The target is the addiction module toxin RelE from unclassified Candidatus Omnitrophota.

Target sequence: MEKRIFDTYYYIDEQGYSPVKEFIFRLNKKEKAKIKAYINELRMLGHNLRRPMADYLGEGIYELRPKHNRVFYFFYLRTGIVFVHAIHKKTKKIPPSDIQICLKRKNQIELEEKYIEKTELEVKYGKN

Starting minibinder sequence: QITLEELLEFYIEYGENEDYRFIILLNEVIRRLARNPNLTDDERDDLEFLRHVRRTMRELAREDAERGDEEARERFRLLDRYEREDEEEQQ

Folding the sequences together gives this model.
């Protein structure tokens, strides 16, 4: 049986801007390394990544939980994961406005395949 | 002595291609954190994450070994031993 490793993508807007890529770029070196390691674990486990590292928020939206940051994603096609939003979490509950952002971007991507680009993690590891 | 930051960068860059060396380094960092009685909250979170990574690698190595991958069988034995040693130290 072939081992499954998920392809990972950033949401991008019409201008090619990725909010998640920019969020990660602005983090300090330690936080960047931690988020990237969490993303790599998600690539390898997919739906099997669970609490405390990840959680399901409903309507197909998941959260990745590297310490005080949250990176929101959904599963796309059979082997894809798309990162649609990221925040520095300041309260116990995810604000409804952040969830609505996730849903809007998910719907955009599901309607049109042009709102994604591959992450740098995908390029480095490739598929085995 | 490898730092946590260096380990995480190594994991991202070389994980699949340097699994055995990474396993050894991963376990060294886990043991160093686990033996420190004065961990910060951030370091406790890091330790929990690294233990998860080791467990994930162990489970994946076991699956590959069951499919006949002899290198994965060696990785499984090492990761399994490390997990047992870690559990014994937590007593």
């Amino acid at each position: 049986m072939e081992k499954r490793i998920f392809d990972t993508y950033y949401y991008i807007d019409e201008q090619g801007y990725s909010p998640v890529k920019e969020f990660i770029f602005r983090l300090n070196k330690k936080e960047k390394a931690k988020i990237k390691a969490y993303i790599n674990e998600l690539r390898m486990l997919g739906h099997n990544l669970r609490r405390p590292m990840a959680d399901y928020l409903g309507e197909g939206i998941y959260e990745l939980r590297p310490k005080h940051n949250r990176v929101f994603y959904f599963f796309y096609l059979r082997t894809g994961i798309v990162f649609v939003h990221a925040i520095h979490k300041k309260t116990k509950k995810i604000p409804p406005s952040d969830i609505q952002i996730c849903l809007k971007r998910k719907n955009q991507i599901e309607l049109e395949e042009k709102y994604i680009e591959k992450t740098e993690l995908e390029v480095k590891y490739g598929k085995n | 002595q490898i730092t946590l930051e260096e380990l995480l960068e190594f994991y991202i860059e070389y994980g699949e291609n340097e699994d055995y060396r990474f396993i050894i380094l991963l376990n060294e960092v886990i043991r160093r954190l686990a033996r420190n009685p004065n961990l910060t909250d951030d370091e406790r979170d890091d330790l929990e994450f690294l233990r998860h990574v080791r467990r994930t690698m162990r489970e994946l190595a076991r699956e590959d070994a069951e499919r006949g991958d002899e290198e994965a069988r060696e990785r499984f034995r090492l990761l399994d031993r490390y997990e047992r040693e870690d559990e014994e130290e937590q007593q």

All structures and outcomes here were predicted by computation, and none has been tested experimentally.

## Trial 1: Position 14

My read on binder Tyr14 to Ile was a gain in predicted affinity. This loop tyrosine had only grazed target Tyr125, and isoleucine made no lasting contact, while binder Glu16 settled against target Ile5. Any benefit may therefore have been indirect. The variant became the running best.

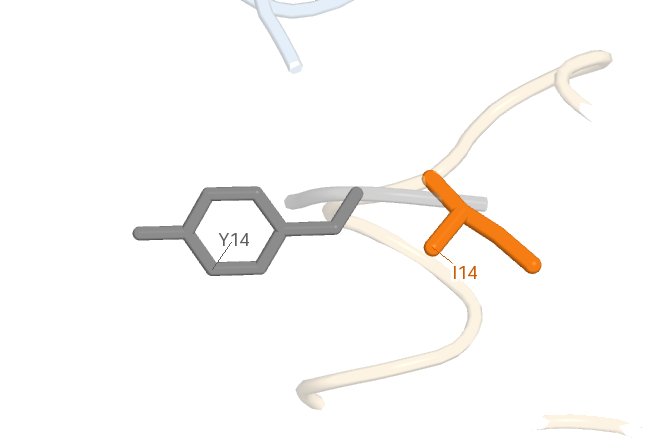
Binder Tyr14 to Ile, with the old side chain gray and the new orange; target residues, blue in close-ups, were too distant to draw. These views use one predicted model apiece and draw its polar contacts as dashes; only those that persist from model to model count as bonds in the text.

## Trial 2: Positions 14, 19 and 60

For this binder, Ile14 to Tyr, Asp19 to Phe and Leu60 to Phe greatly helped predicted binding. All three new rings lay against target Tyr125. Phe60, on helix 3, also packed against target Arg4 and Met44, where leucine had merely brushed Met44. Burying more nonpolar surface plausibly outweighed losing the Glu16 contact and binder Glu5's salt bridge to target Lys29, though no single replacement could be credited. All three were carried forward.

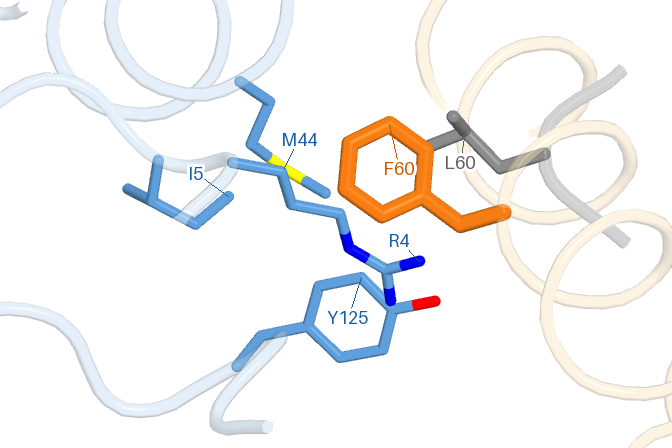
Binder Leu60 to Phe, with target Arg4, Ile5, Met44 and Tyr125.

## Trial 3: Position 4

Carrying Leu4 to Val, the binder formed a modelled interaction that roughly matched that of the running best. This helix 1 leucine had scarcely reached target Lys34, so the shorter valine probably gave up little in losing touch. Leucine stayed.

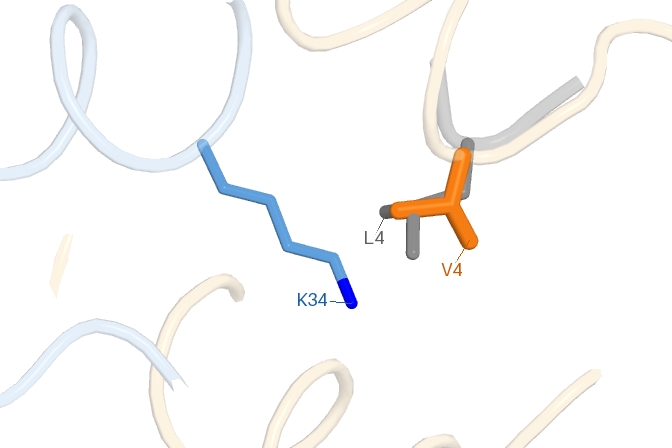
Binder Leu4 to Val, with target Lys34.

## Trial 4: Positions 8, 60 and 61

With binder Leu8 to Gln, Phe60 to Trp and Ala61 to Met, the complex was predicted to form far less readily. No reliable pose emerged, and the set was dropped. Leu8 had covered target Ala33, Lys34 and Ala37, a patch that may suit polar glutamine poorly, but added bulk at the other positions could also have mattered.

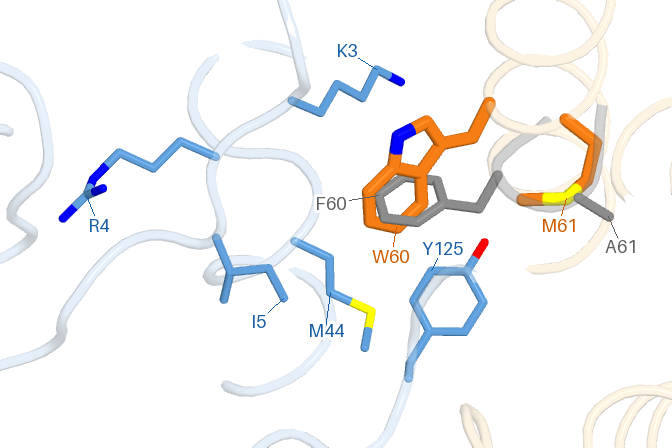
Binder Phe60 to Trp and Ala61 to Met, with target Arg4, Met44 and Tyr125.

## Trial 5: Positions 9, 14 and 49

I read binder Glu9 to Arg, Tyr14 to Gln and Phe49 to Trp as a large loss in predicted affinity. The variant could not be placed with confidence and was set aside. Tryptophan may have crowded Phe49's seat on target Ala37, Tyr38, Glu41 and Met53, or arginine may have been repelled by target Lys29.

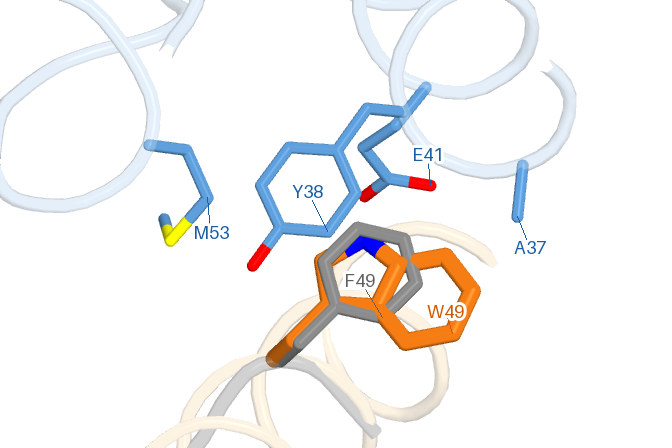
Binder Phe49 to Trp, laid onto the earlier pose, with target Ala37, Tyr38, Glu41 and Met53.

## Trial 6: Positions 60 and 69

In this binder, Phe60 to Tyr and Asp69 to Ser hindered predicted binding. Tyr60 kept contact with target Met44 and Tyr125 and hydrogen-bonded to the Met44 backbone, but traded target Arg4 for Lys3 and Gly126. Loop position 69 stayed off the interface. A hydroxyl's new bond may not repay the cost of shedding water, though the contacts left the cause open. Neither replacement was kept.

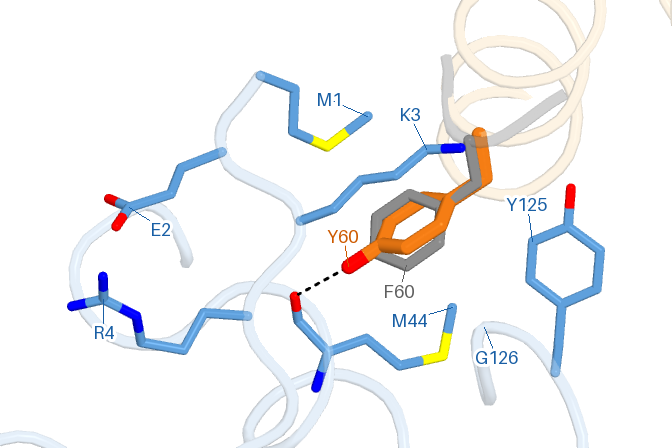
Binder Phe60 to Tyr, with target Lys3, Arg4, Met44, Tyr125 and Gly126.

## Trial 7: Positions 5, 53 and 56

Bearing Glu5 to Trp, Val53 to Glu and Thr56 to Asn, the binder had a far weaker computed interaction than the running best, which stood. Its pose was uncertain. Thr56 had hydrogen-bonded to target Glu41 and Val53 had lain just beside that acid, so a disturbed bond and charge repulsion were both plausible.

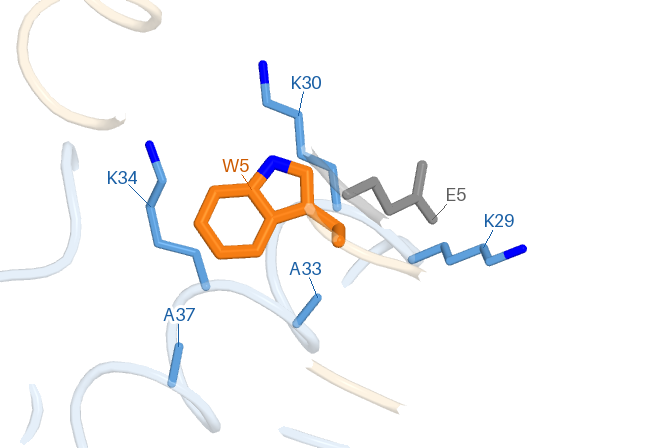
Binder Glu5 to Trp, with target Lys29, Lys30 and Ala33.

## Trial 8: Positions 14, 42 and 49

After binder Tyr14 to Ser, Asp42 to Ser and Phe49 to Leu, the complex was expected to form about as readily. Ser14 only skimmed target Tyr125, Ser42 held target Lys67 by a hydrogen bond without the salt bridge, and Leu49 retained only target Tyr38. The thinner contacts did not explain the tie. The running best was unchanged.

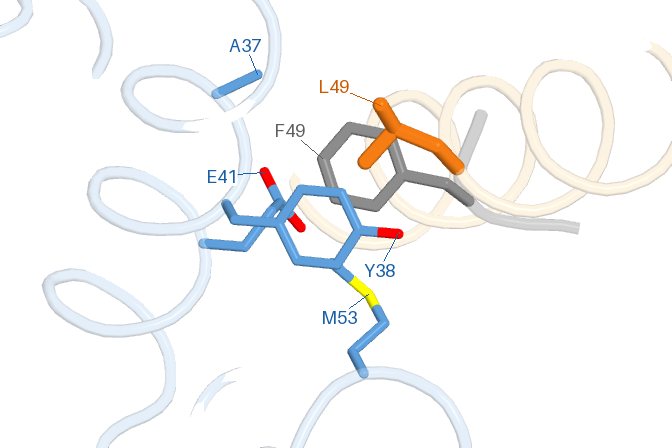
Binder Phe49 to Leu, with target Ala37, Tyr38, Glu41 and Met53.

## Trial 9: Positions 16 and 53

My reading of binder Glu16 to Leu and Val53 to Ile was a steep fall in predicted affinity. Leu16 gained packing on target Tyr125 and Ile53 on target Glu41, while binder Leu8 left target Ala37. These contacts offered no clear reason for so large a loss. Both replacements were discarded.

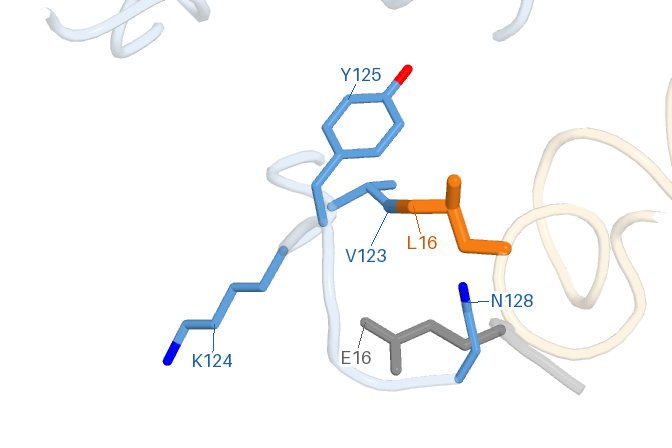
Binder Glu16 to Leu, the old binder laid onto the new pose, with target Val123, Lys124 and Tyr125.

## Trial 10: Position 52

For this binder, His52 to Trp hindered modelled binding. The helix 3 histidine had hydrogen-bonded to target Glu41. Tryptophan kept target Leu45 and Met53 and reached Leu49 and Arg50, but lost Glu41, suggesting that the polar contact was worth more than broader packing. Histidine stayed.

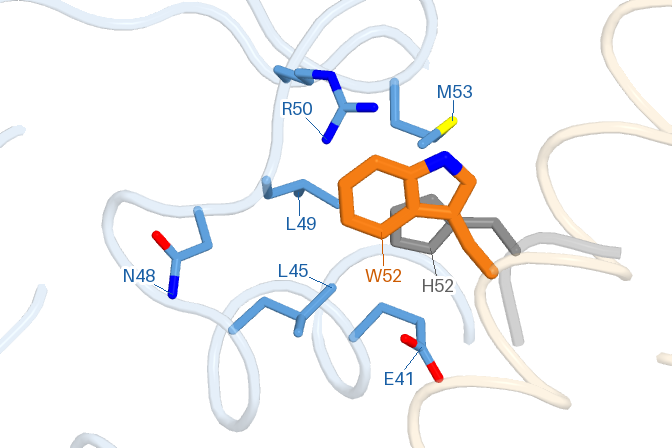
Binder His52 to Trp, with target Glu41, Leu45, Leu49, Arg50 and Met53.

## Trial 11: Positions 9 and 46

Carrying Glu9 to Asp and Asp46 to Asn, the binder made a far weaker predicted interaction than the running best. Position 9 remained marginal. Asp46 had formed salt bridges with target Lys34 and Lys67, whereas neutral asparagine only hydrogen-bonded to Lys34. The lost charge was the likelier cause, though it was not tested alone. The pair was dropped.

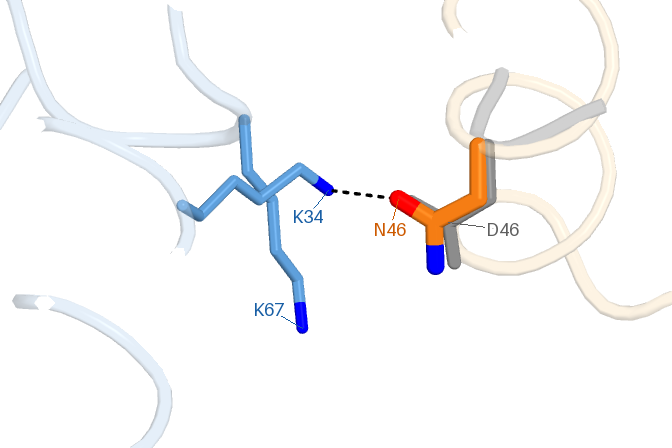
Binder Asp46 to Asn, with target Lys34 and Lys67.

## Trial 12: Positions 5 and 42

When the binder underwent Glu5 to Trp and Asp42 to Gln, its complex was predicted to form much less readily. Trp5 kept target Lys30 but lost Lys29, and binder positions 42 and 46 both lost their salt bridges to target Lys67. Removing two acids facing this lysine-rich surface probably reduced attraction. Neither replacement survived.

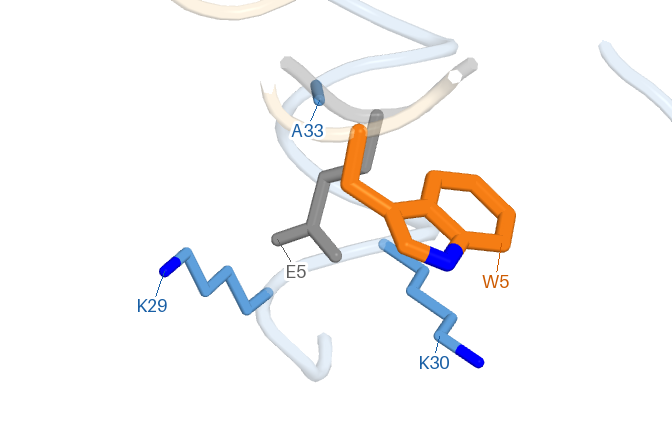
Binder Glu5 to Trp, with target Lys29, Lys30 and Ala33.

## Trial 13: Positions 5 and 14

My read on binder Glu5 to Leu and Tyr14 to Ile was a gain in computed affinity. Leu5 lost target Lys30 but stayed against Lys29, whose long hydrocarbon stem can accommodate a nonpolar neighbour. Ile14 preserved the packing on target Tyr125, and binder Ile12 gained target Ala33. Ile14 had helped alone in trial 1, so leucine's share was unclear. Both entered the running best.

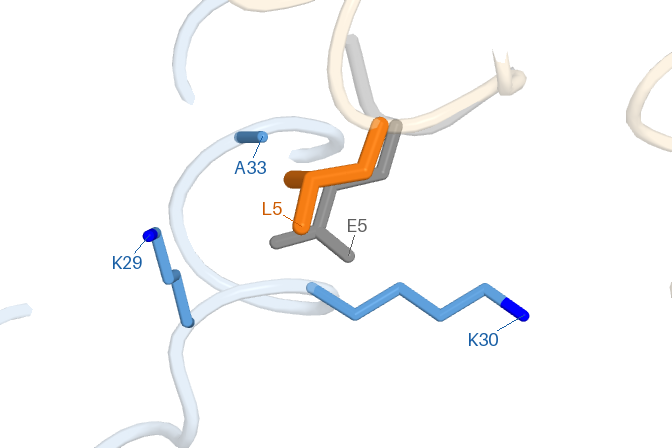
Binder Glu5 to Leu, with target Lys29, Lys30 and Ala33.

## Trial 14: Positions 19 and 43

In this binder, Phe19 to Arg and Glu43 to Arg hindered predicted binding. Arg19 still lay against target Tyr125, but position 43, previously without a stable contact, now brought positive charge near target Lys34 and Lys30. Repulsion, the missing ring or both may have been responsible. Neither replacement was retained.

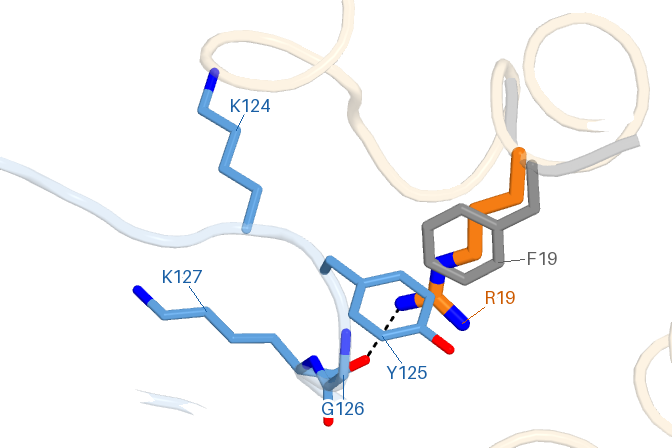
Binder Phe19 to Arg, with target Lys124, Tyr125, Gly126 and Lys127.

## Trial 15: Positions 49 and 57

With Phe49 to Ser and Met57 to Ala, the binder's modelled interaction was far weaker than that of the running best. The pose changed: position 49 moved from the patch around target Tyr38 to Lys34, and position 57 from target Tyr125 to Pro52. The two large nonpolar side chains had probably helped seat helix 3, and both stayed.

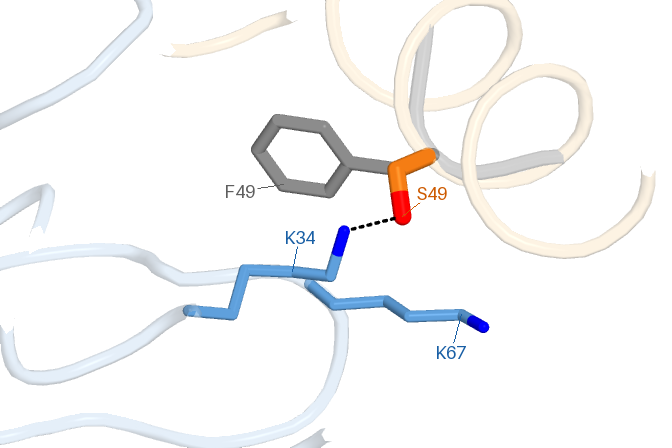
Binder Phe49 to Ser, the old binder laid onto the new pose, with target Lys34 and Lys67.

## Trial 16: Positions 13, 46 and 63

After binder Glu13 to Trp, Asp46 to Gln and Glu63 to Trp, the complex was expected to form far less readily. No dependable pose was found. Asp46 had paired with target Lys34 and Lys67, and Glu63 with target Arg4, so lost salt bridges were a reasonable suspicion. The running best stood.

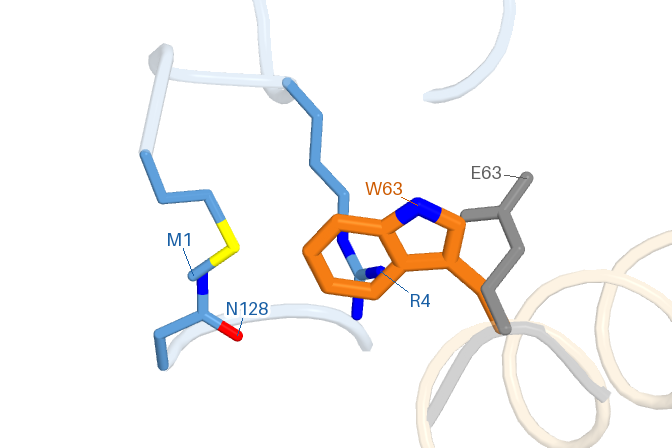
Binder Glu63 to Trp, laid onto the earlier pose, with target Met1, Arg4 and Asn128.

## Trial 17: Positions 9, 14 and 49

I read binder Glu9 to Asn, Ile14 to Tyr and Phe49 to Tyr as a large loss in predicted affinity. The binder's placement was unresolved. Tyr14 had been tolerated earlier, which pointed toward the added hydroxyl at position 49 or the lost charge near target Lys29. None was kept.

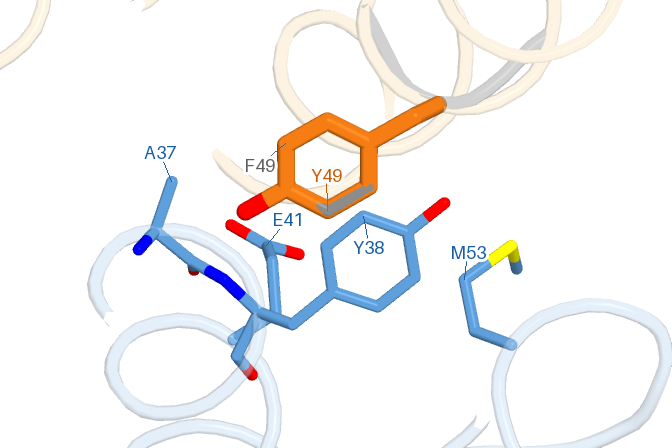
Binder Phe49 to Tyr, laid onto the earlier pose, with target Ala37, Tyr38, Glu41 and Met53.

## What the predictions favored

The best design overall came from trial 13 and ranked far above the start, with a confidently predicted interface. It carried Glu5 to Leu, Tyr14 to Ile, Asp19 to Phe and Leu60 to Phe.

Final sequence: QITLLELLEFYIEIGENEFYRFIILLNEVIRRLARNPNLTDDERDDLEFLRHVRRTMREFAREDAERGDEEARERFRLLDRYEREDEEEQQ

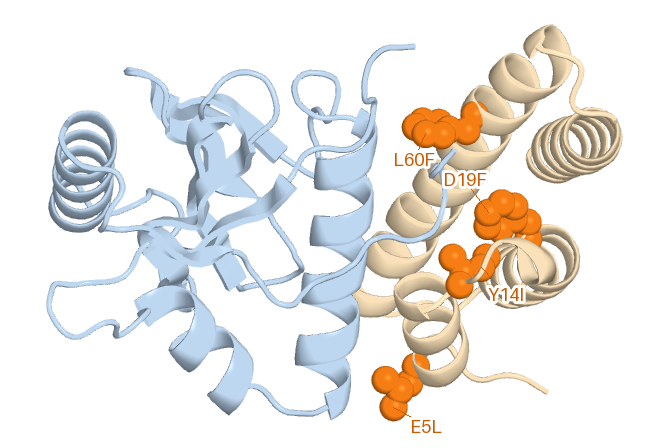
The final complex, with the target pale blue, the binder pale orange and side chains differing from the start as orange spheres.

The predictions favored nonpolar side chains in three areas. Binder Leu5, Leu8 and Ile12 lined the target helix from Lys29 to Lys36. Binder Phe49 covered target Ala37, Tyr38 and Met53, although leucine was tolerated in one combination. Binder Ile14, Phe19 and Met57 gathered around target Tyr125, with binder Phe60 nearby on target Arg4 and Met44.

They also favored hydrogen-bond donors for target Glu41, supplied by binder Tyr11, His52 and Thr56, and acids opposite positive charges: binder Asp46 for target Lys34 and Lys67, and binder Glu63 and Asp64 for target Arg4.

The clearest thing to avoid in the binder was tryptophan at position 52. Combined replacements argued more tentatively against neutralizing Asp46, putting arginine near the target's lysines, shrinking Phe49 to serine, or exchanging Phe49 or Phe60 for tyrosine or tryptophan.